The target is dual specificity protein phosphatase 1 from malvids.

Target sequence: MISNFTVPKSDESPLALSQNQRSSSSSSSWIAPDQAIRQDPDTENKDLLVRESCGSQERKEKLEYFIQAMAHFDKSIEVQIQALQNLKKSLTECVDKDKDPCKIEEGLFLGSVGAANNKDALKHLNVTHVLIVASILKPAYPDDFMYKVITVPDKVDTNIREYFDECFEFIDEAKRLGGGVLVHCFIGKSRSVTIVVAYLMKKHGMSLSQALEHVKSQRPQASPNSGFISQLEDYEKFLQGGGVSQ

Starting minibinder sequence: SFSREDLRTLAETSVKLILELPPKQGELLFWMIMEYFFAGMTKRDFKTYKQFFKEVAKENGLKVELN

The two are predicted to dock like this:
């Protein structure tokens, strides 16, 4: 039987481990703990977890983060083998079955990692900018597109609202320069959708319901998590008040 | 922490899964796996895992450069 490993016939390795250039992606929230902070996990610095000078609330939050990371990264070999298989399956499904960017409006596209890795489709659509809204993804084509990366997990308690304005500026820049933007996360269901929905609300005066309905008409799987929906509801109220304090 | 045997098994599984994919997708999966274990493993275990990964990749004709 032929080997389980398909060794490239050419000596051109498909993989380059060089950090830095066309840097790769990291896992999404579907298998990882809530990790809004992407720091070296092996700090062994107990001061980060128990610093009394940080006050009770900050210390509690850091301890919760550490405990959650420990609880979600099970050291069982069987669990980790399954996690690797799930990563491959999710990637394959996105690349094979969800590779086309969904057009939301002129110059604005939405998708998964599958669309993000479809360079020819992006070029044909005049995409010039790529907005990544994910904790484990990196620019796929850093020499071809302008990138902005918002490192956030798909978790109900993640503050995604704080990134809205800088995301809107990036989208507006692409349009102003005559191009377009792909907004994506790993699965293309929650994080990227949230940004796009908020953009439609801000720029076109749509209600949350109207903006979400429009996005779903172009991408039926759009389904922001409940925490993001709550933040969008709050944002709707903020916009209805004119976005100013009286 | 993981045993050395477990870390080698994870490296072998990683290389196998990567090589089952077309080259571009294999590269994406490689980075996803590296970030996943970087975030989840201790620094010592991840260093050992990377060493095994490099060895297993070489044994299977997968050219990689690890730091």
């Amino acid at each position: 039987m032929i080997s389980n490993f398909t060794v490239p016939k050419s000596d051109e390795s498909p993989l380059a481990l060089s950090q830095n250039q066309r840097s790769s992606s990291s896992s999404s929230s579907w298998i990882a703990p809530d990790q809004a902070i992407r720091q070296d996990p092996d700090t062994e610095n107990k001061d980060l977890l128990v610093r009394e000078s940080c006050g009770s609330q900050e210390r509690k939050e850091k301890l919760e983060y550490f405990i959650q990371a420990m609880a979600h990264f099970d050291k069982s070999i069987e669990v980790q083998i399954q996690a690797l298989q799930n990563l491959k399956k999710s990637l394959t499904e996105c690349v094979d079955k969800d590779k086309d960017p969904c057009k939301i409006e002129e110059g604005l596209f939405l998708g998964s990692v599958g669309a993000a890795n479809n360079k020819d489709a992006l070029k044909h659509l005049n995409v010039t900018h790529v907005l990544i809204v994910a904790s484990i993804l990196k620019p796929a084509y850093p020499d071809d597109f302008m990138y902005k990366v918002i490192t956030v997990p798909d978790k109900v308690d993640t503050n995604i609202r704080e990134y809205f304005d800088e995301c809107f500026e990036f989208i507006d820049e692409a349009k102003r320069l005559g191009g377009g933007v792909l907004v994506h996360c790993f699965i293309g269901k929650s994080r990227s959708v949230t940004i796009v929905v908020a953009y439609l609300m801000k720029k076109h005066g749509m209600s949350l319901s109207q903006a979400l309905e429009h996005v779903k008409s172009q991408r039926p799987q759009a389904s922001p998590n409940s925490g993001f929906i709550s933040q969008l509801e709050d944002y709707e109220k903020f916009l209805q008040g004119g976005g100013v304090s009286q | 922490s993981f045993s050395r045997e477990d870390l080698r098994t994870l490296a072998e599984t990683s290389v196998k899964l990567i090589l089952e994919l077309p080259p571009k997708q294999g590269e994406l999966l490689f980075w996803m796996i590296m970030e996943y274990f970087f975030a989840g493993m201790t620094k010592r275990d991840f260093k050992t895992y990377k060493q095994f990964f490099k060895e297993v990749a070489k044994e299977n004709g997968l050219k990689v450069e690890l730091n």

Every structure and binding effect described here is a computational prediction, not a measurement.

Round 1. What follows from mutating the binder's glutamate 35 to aspartate and phenylalanine 38 to glutamine, both in helix 2?

Result: Computed binding goes up, and both mutations are kept. Neither old residue has a steady partner. In a shifted pose, Asp35 meets target Ile136 and Phe186, while Gln38 hydrogen-bonds to target Ser28. Their contributions cannot be separated here.

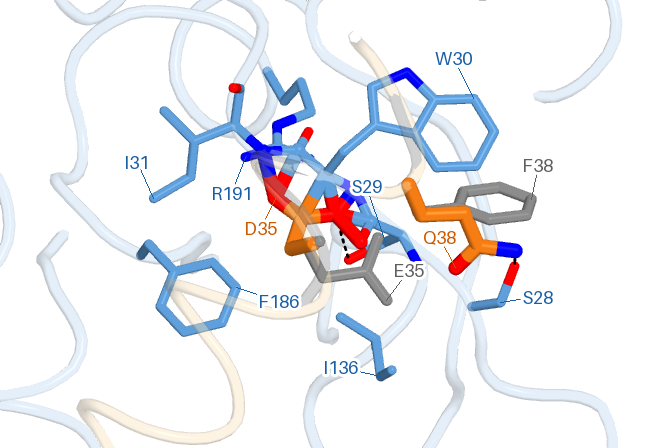
Glutamate 35 to aspartate and phenylalanine 38 to glutamine, old side chains gray and new orange, with target Ser28, Ile136 and Phe186 in blue. These views use one predicted model apiece and draw its polar contacts as dashes; the text counts only contacts that most of the models share.

Round 2. How does the best design so far respond to lysine 24 to methionine plus isoleucine 33 to threonine, in helix 2?

Result: The pair is expected to hurt and is dropped. Met24 loses lysine's hydrogen bond to target Asn117. Thr33 still touches target Leu84 but offers less nonpolar surface. Either change could be responsible.

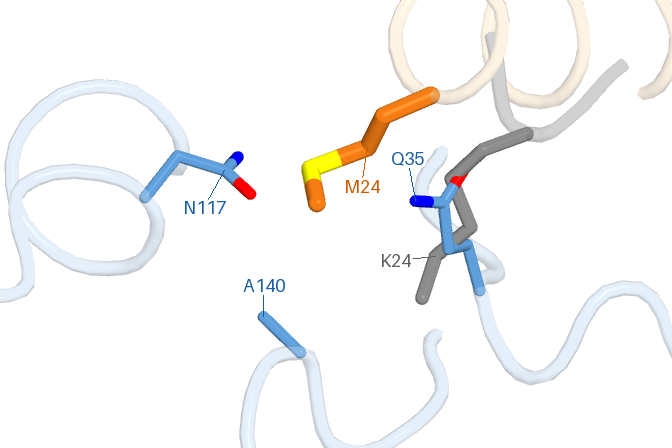
Lysine 24 to methionine, with target Asn117 and Ala140.

Round 3. What does threonine 13 to valine do in helix 1?

Result: It is predicted to impair binding, so threonine stays. Val13 keeps the contact with target Leu84 and adds target Ile81, as the pose shifts. These contacts do not explain the decline.

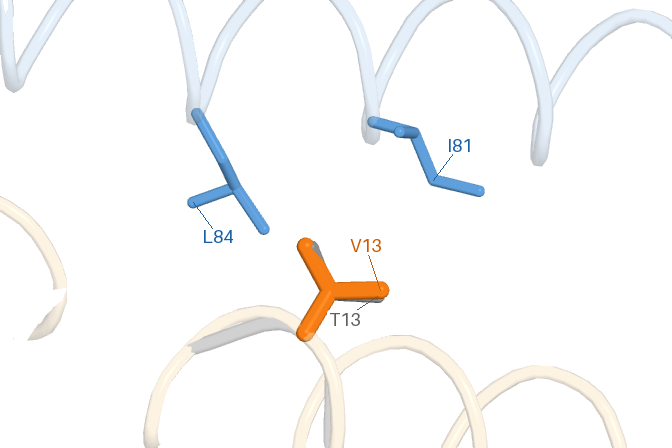
Threonine 13 to valine, with target Ile81 and Leu84.

Round 4. What about tryptophan 31 to methionine in helix 2?

Result: This is predicted to improve binding and joins the best design so far. Met31 retains tryptophan's contacts with target Ile136, Lys138 and Phe186 and adds Leu137. Binder Met34 now reaches target Ile136, and binder Asp35 hydrogen-bonds to the backbone of target Ser135. A flexible chain may fit these target loops better than a rigid ring.

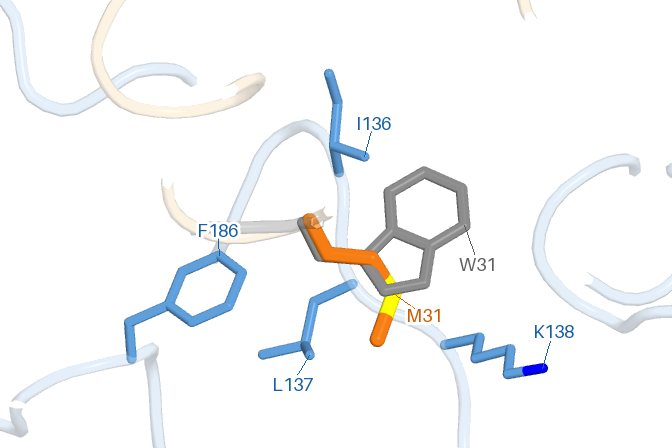
Tryptophan 31 to methionine, with target Ile136, Leu137, Lys138 and Phe186.

Round 5. How does alanine 39 to glutamine, in helix 2, fare?

Result: Computed binding goes down sharply, and alanine stays. Ala39 rests against target Lys155, whereas Gln39 only grazes target Pro14. Binder Leu29 loses target Leu91, and binder Met31 loses target Leu137 and Phe186. The longer side chain may dislodge the helix.

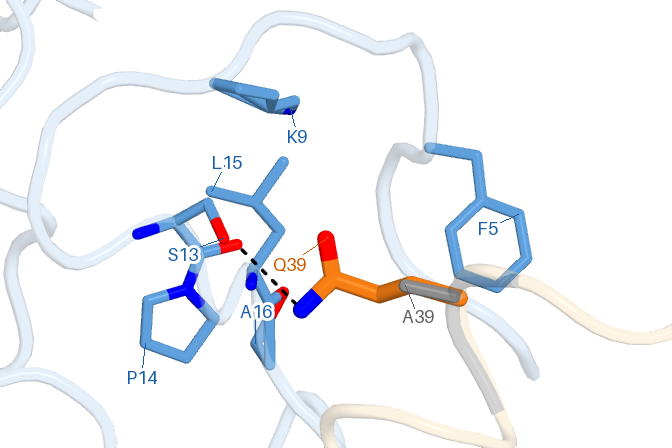
Alanine 39 to glutamine, with target Pro14 and Leu15.

Round 6. What comes of leucine 66 to isoleucine in the binder's tail?

Result: Computed binding is about the same, and leucine remains. Neither side chain holds a steady target contact, which probably explains the tolerance.

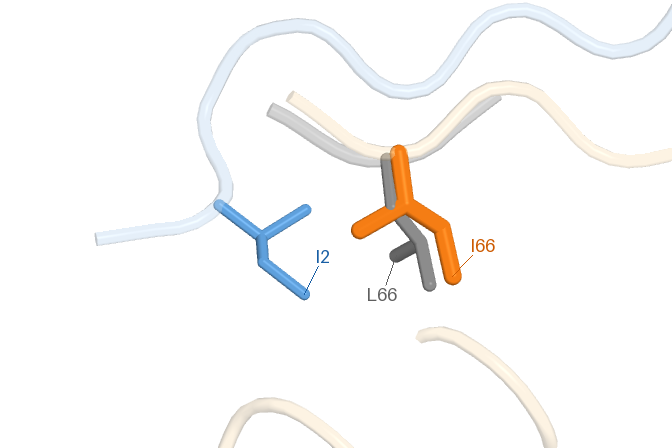
Leucine 66 to isoleucine, with target Ile2.

Round 7. What happens on returning aspartate 35 to glutamate?

Result: The variant is expected to be a much weaker binder and is discarded. Asp35 hydrogen-bonds to target Ser135, touches Phe186 and forms a salt bridge with Arg191. Glu35 trades all this for contact with target Ile136. Since the charge is unchanged, the extra methylene probably misplaces the carboxylate.

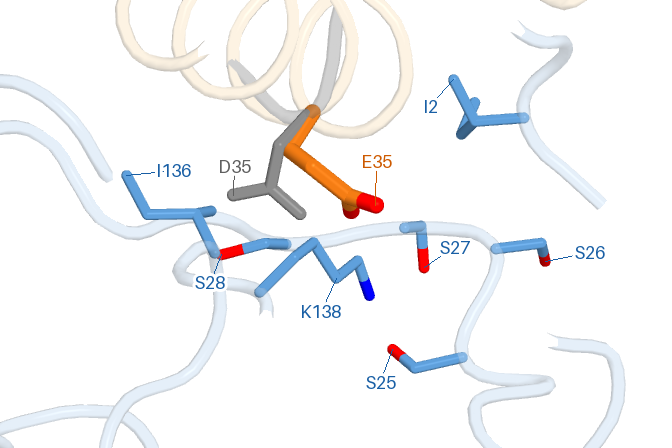
Aspartate 35 to glutamate, with target Ile136 and Lys138.

Round 8. What is the effect of lysine 63 to isoleucine in the binder's tail?

Result: It is expected to hurt and is not kept. Lys63 skims target Phe5 and Thr6, while Ile63 lies against Thr6 and forms a backbone-to-backbone hydrogen bond with it. The closer contact leaves the decline unexplained.

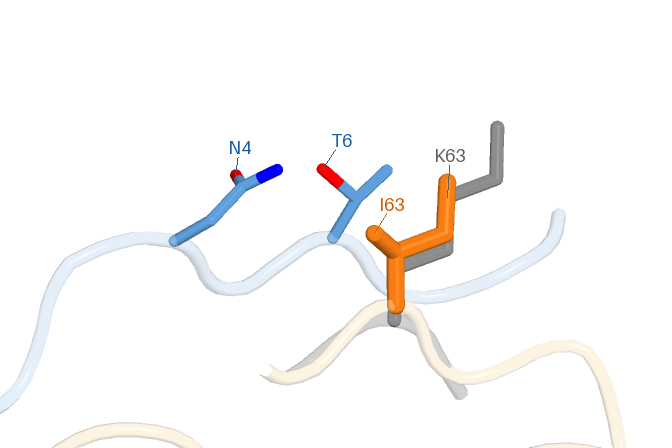
Lysine 63 to isoleucine, with target Asn4 and Thr6.

Round 9. How about phenylalanine 2 to glycine, in the binder's opening loop?

Result: Predicted binding holds roughly level, and phenylalanine stays. Glycine gives up the ring's contact with target Gln80, suggesting that it contributes little.

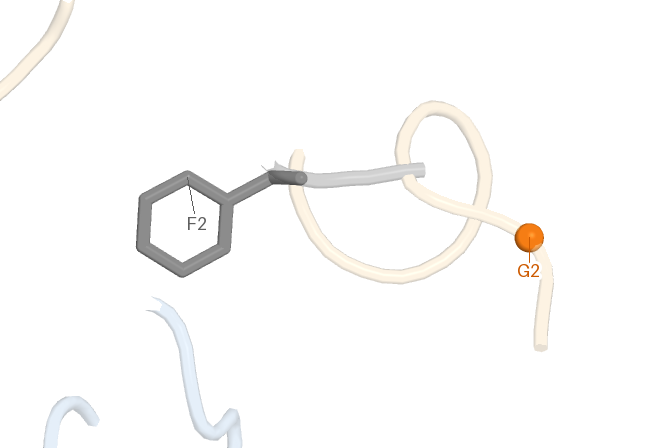
Phenylalanine 2 to glycine, with no target residue close enough to draw.

Round 10. What do methionine 31 to histidine and tyrosine 36 to glutamate do together in helix 2?

Result: They are predicted to impair binding severely and are dropped. Of methionine's partners, His31 keeps only target Lys138. Glu36 merely brushes target Phe73, losing tyrosine's hydrogen bond to target Gln80 and its packing against Gln80, Ala83 and Leu87. Both polar replacements plausibly suit these largely nonpolar patches poorly, though neither is tested alone.

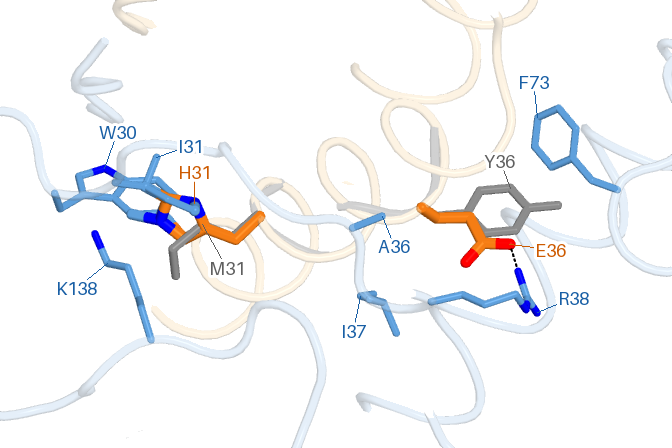
Methionine 31 to histidine and tyrosine 36 to glutamate, with target Phe73 and Lys138.

Round 11. What follows from leucine 19 to phenylalanine in helix 1?

Result: Computed binding goes down steeply, so leucine remains. Leu19 scarcely reaches target Ile2, and Phe19 has no steady partner. Yet binder Leu29 loses target Leu91, and binder Met31 loses target Leu137 and Phe186, so the ring may act indirectly through the pose.

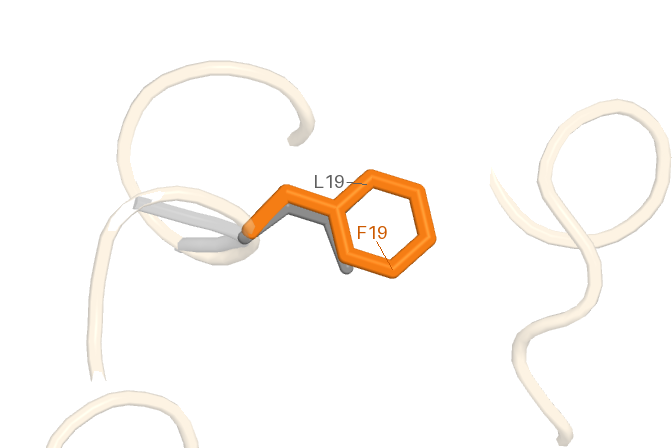
Leucine 19 to phenylalanine, with no target residue close enough to draw.

Round 12. How do phenylalanine 2 to tyrosine and, in helix 1, leucine 17 to isoleucine fare?

Result: Little change in binding is predicted, and neither is adopted. Tyr2 keeps target Gln80 and adds a hydrogen bond to the backbone of target Lys75. Ile17 keeps target Leu84 and Lys88 but loses Gln85. The effects may be small or may cancel.

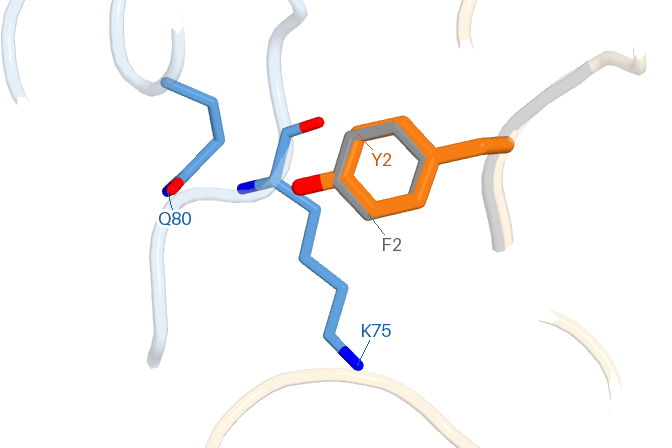
Phenylalanine 2 to tyrosine, with target Lys75 and Gln80.

Round 13. What about phenylalanine 2 to asparagine with leucine 19 to serine?

Result: Computed binding hardly moves, leaving the best design so far unchanged. Asn2 exchanges target Gln80 for a faint touch on Lys75, and Ser19 grazes target Val7 instead of Ile2. Neither position appears to need a large hydrophobic residue.

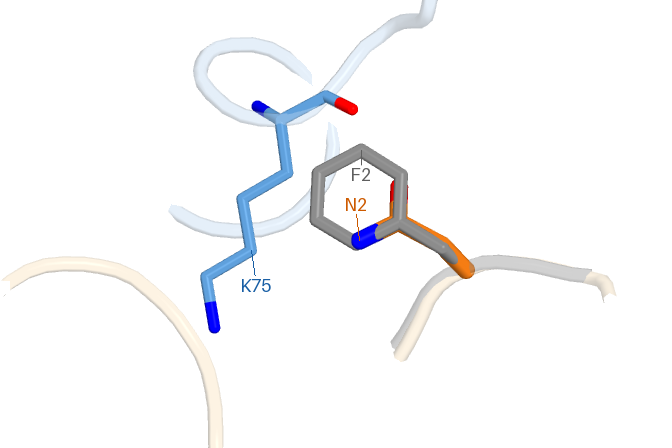
Phenylalanine 2 to asparagine, with target Lys75.

Round 14. What comes of methionine 34 to leucine plus alanine 39 to lysine, in helix 2?

Result: This design is expected to be a weaker binder and is set aside. Leu34 loses target Ile136, and Lys39 leaves target Lys155, just brushing Ser28. Bulk at position 39 may again matter, perhaps alongside charge repulsion, but Leu34 could also contribute.

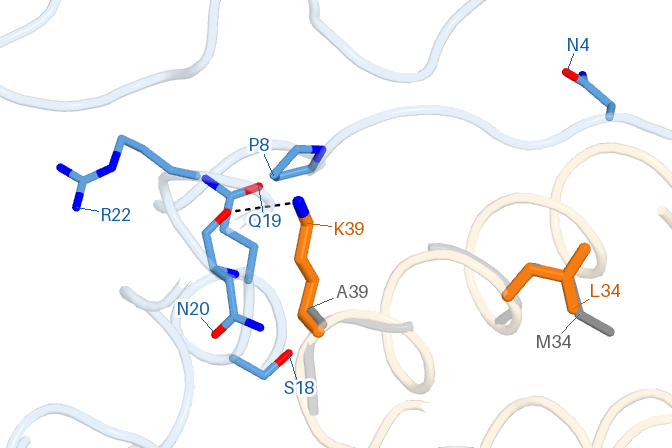
Methionine 34 to leucine and alanine 39 to lysine, with target Asn4, Pro8, Gln19 and Arg22.

Round 15. What happens when aspartate 35 to glutamate accompanies glutamate 65 to aspartate in the tail?

Result: The pair is expected to hurt greatly and is rejected. Glu35 forms a salt bridge with target Lys138, but abandons Ser135 and Arg191 and approaches the like-charged target Asp34. Asp65 loses only a marginal contact with target Val7. Round 7 points to Glu35 as the likely cause.

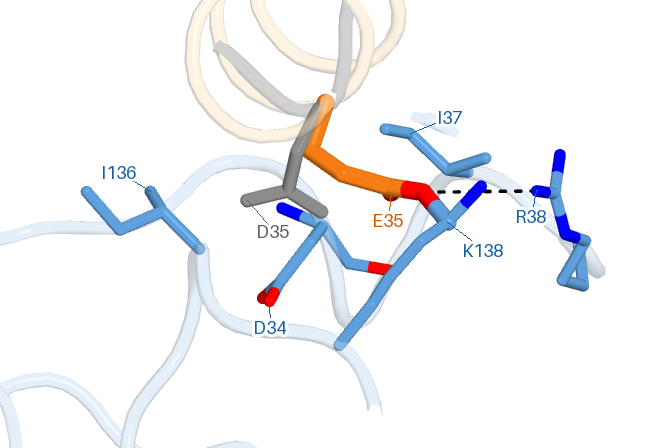
Aspartate 35 to glutamate, with target Asp34, Ile136 and Lys138.

The overall best design carries tryptophan 31 to methionine, glutamate 35 to aspartate and phenylalanine 38 to glutamine, and is expected to be a much stronger binder than the start.

Final sequence: SFSREDLRTLAETSVKLILELPPKQGELLFMMIMDYFQAGMTKRDFKTYKQFFKEVAKENGLKVELN

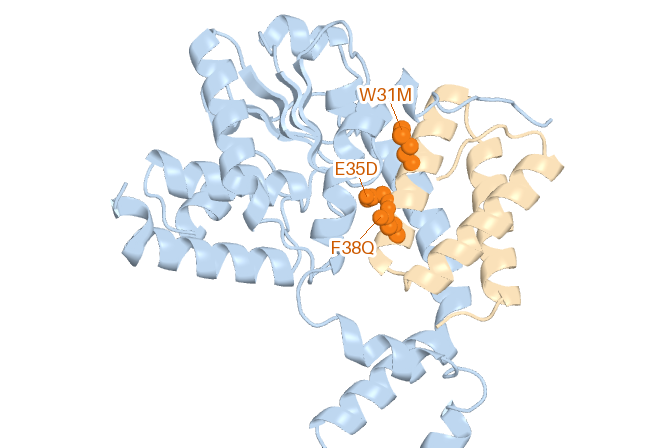
The final complex, target pale blue and binder pale orange, with the mutated side chains as orange spheres.

The predictions favor a helix 2 seated against the target's loops, with flexible, nonpolar Met31 on target Ile136, Leu137 and Phe186, short, acidic Asp35 at target Ser135 and Arg191, and small Ala39 beside target Lys155. Less directly tested, binder Leu17, Leu29, Met32, Ile33 and Tyr36 supply hydrophobic cover for target Leu84, Leu87 and Leu91. Binder positions 2 and 66 appear tolerant. The predictions disfavor glutamate at binder position 35, long side chains at 39, phenylalanine at 19, valine at 13, isoleucine at 63, and His31 combined with Glu36.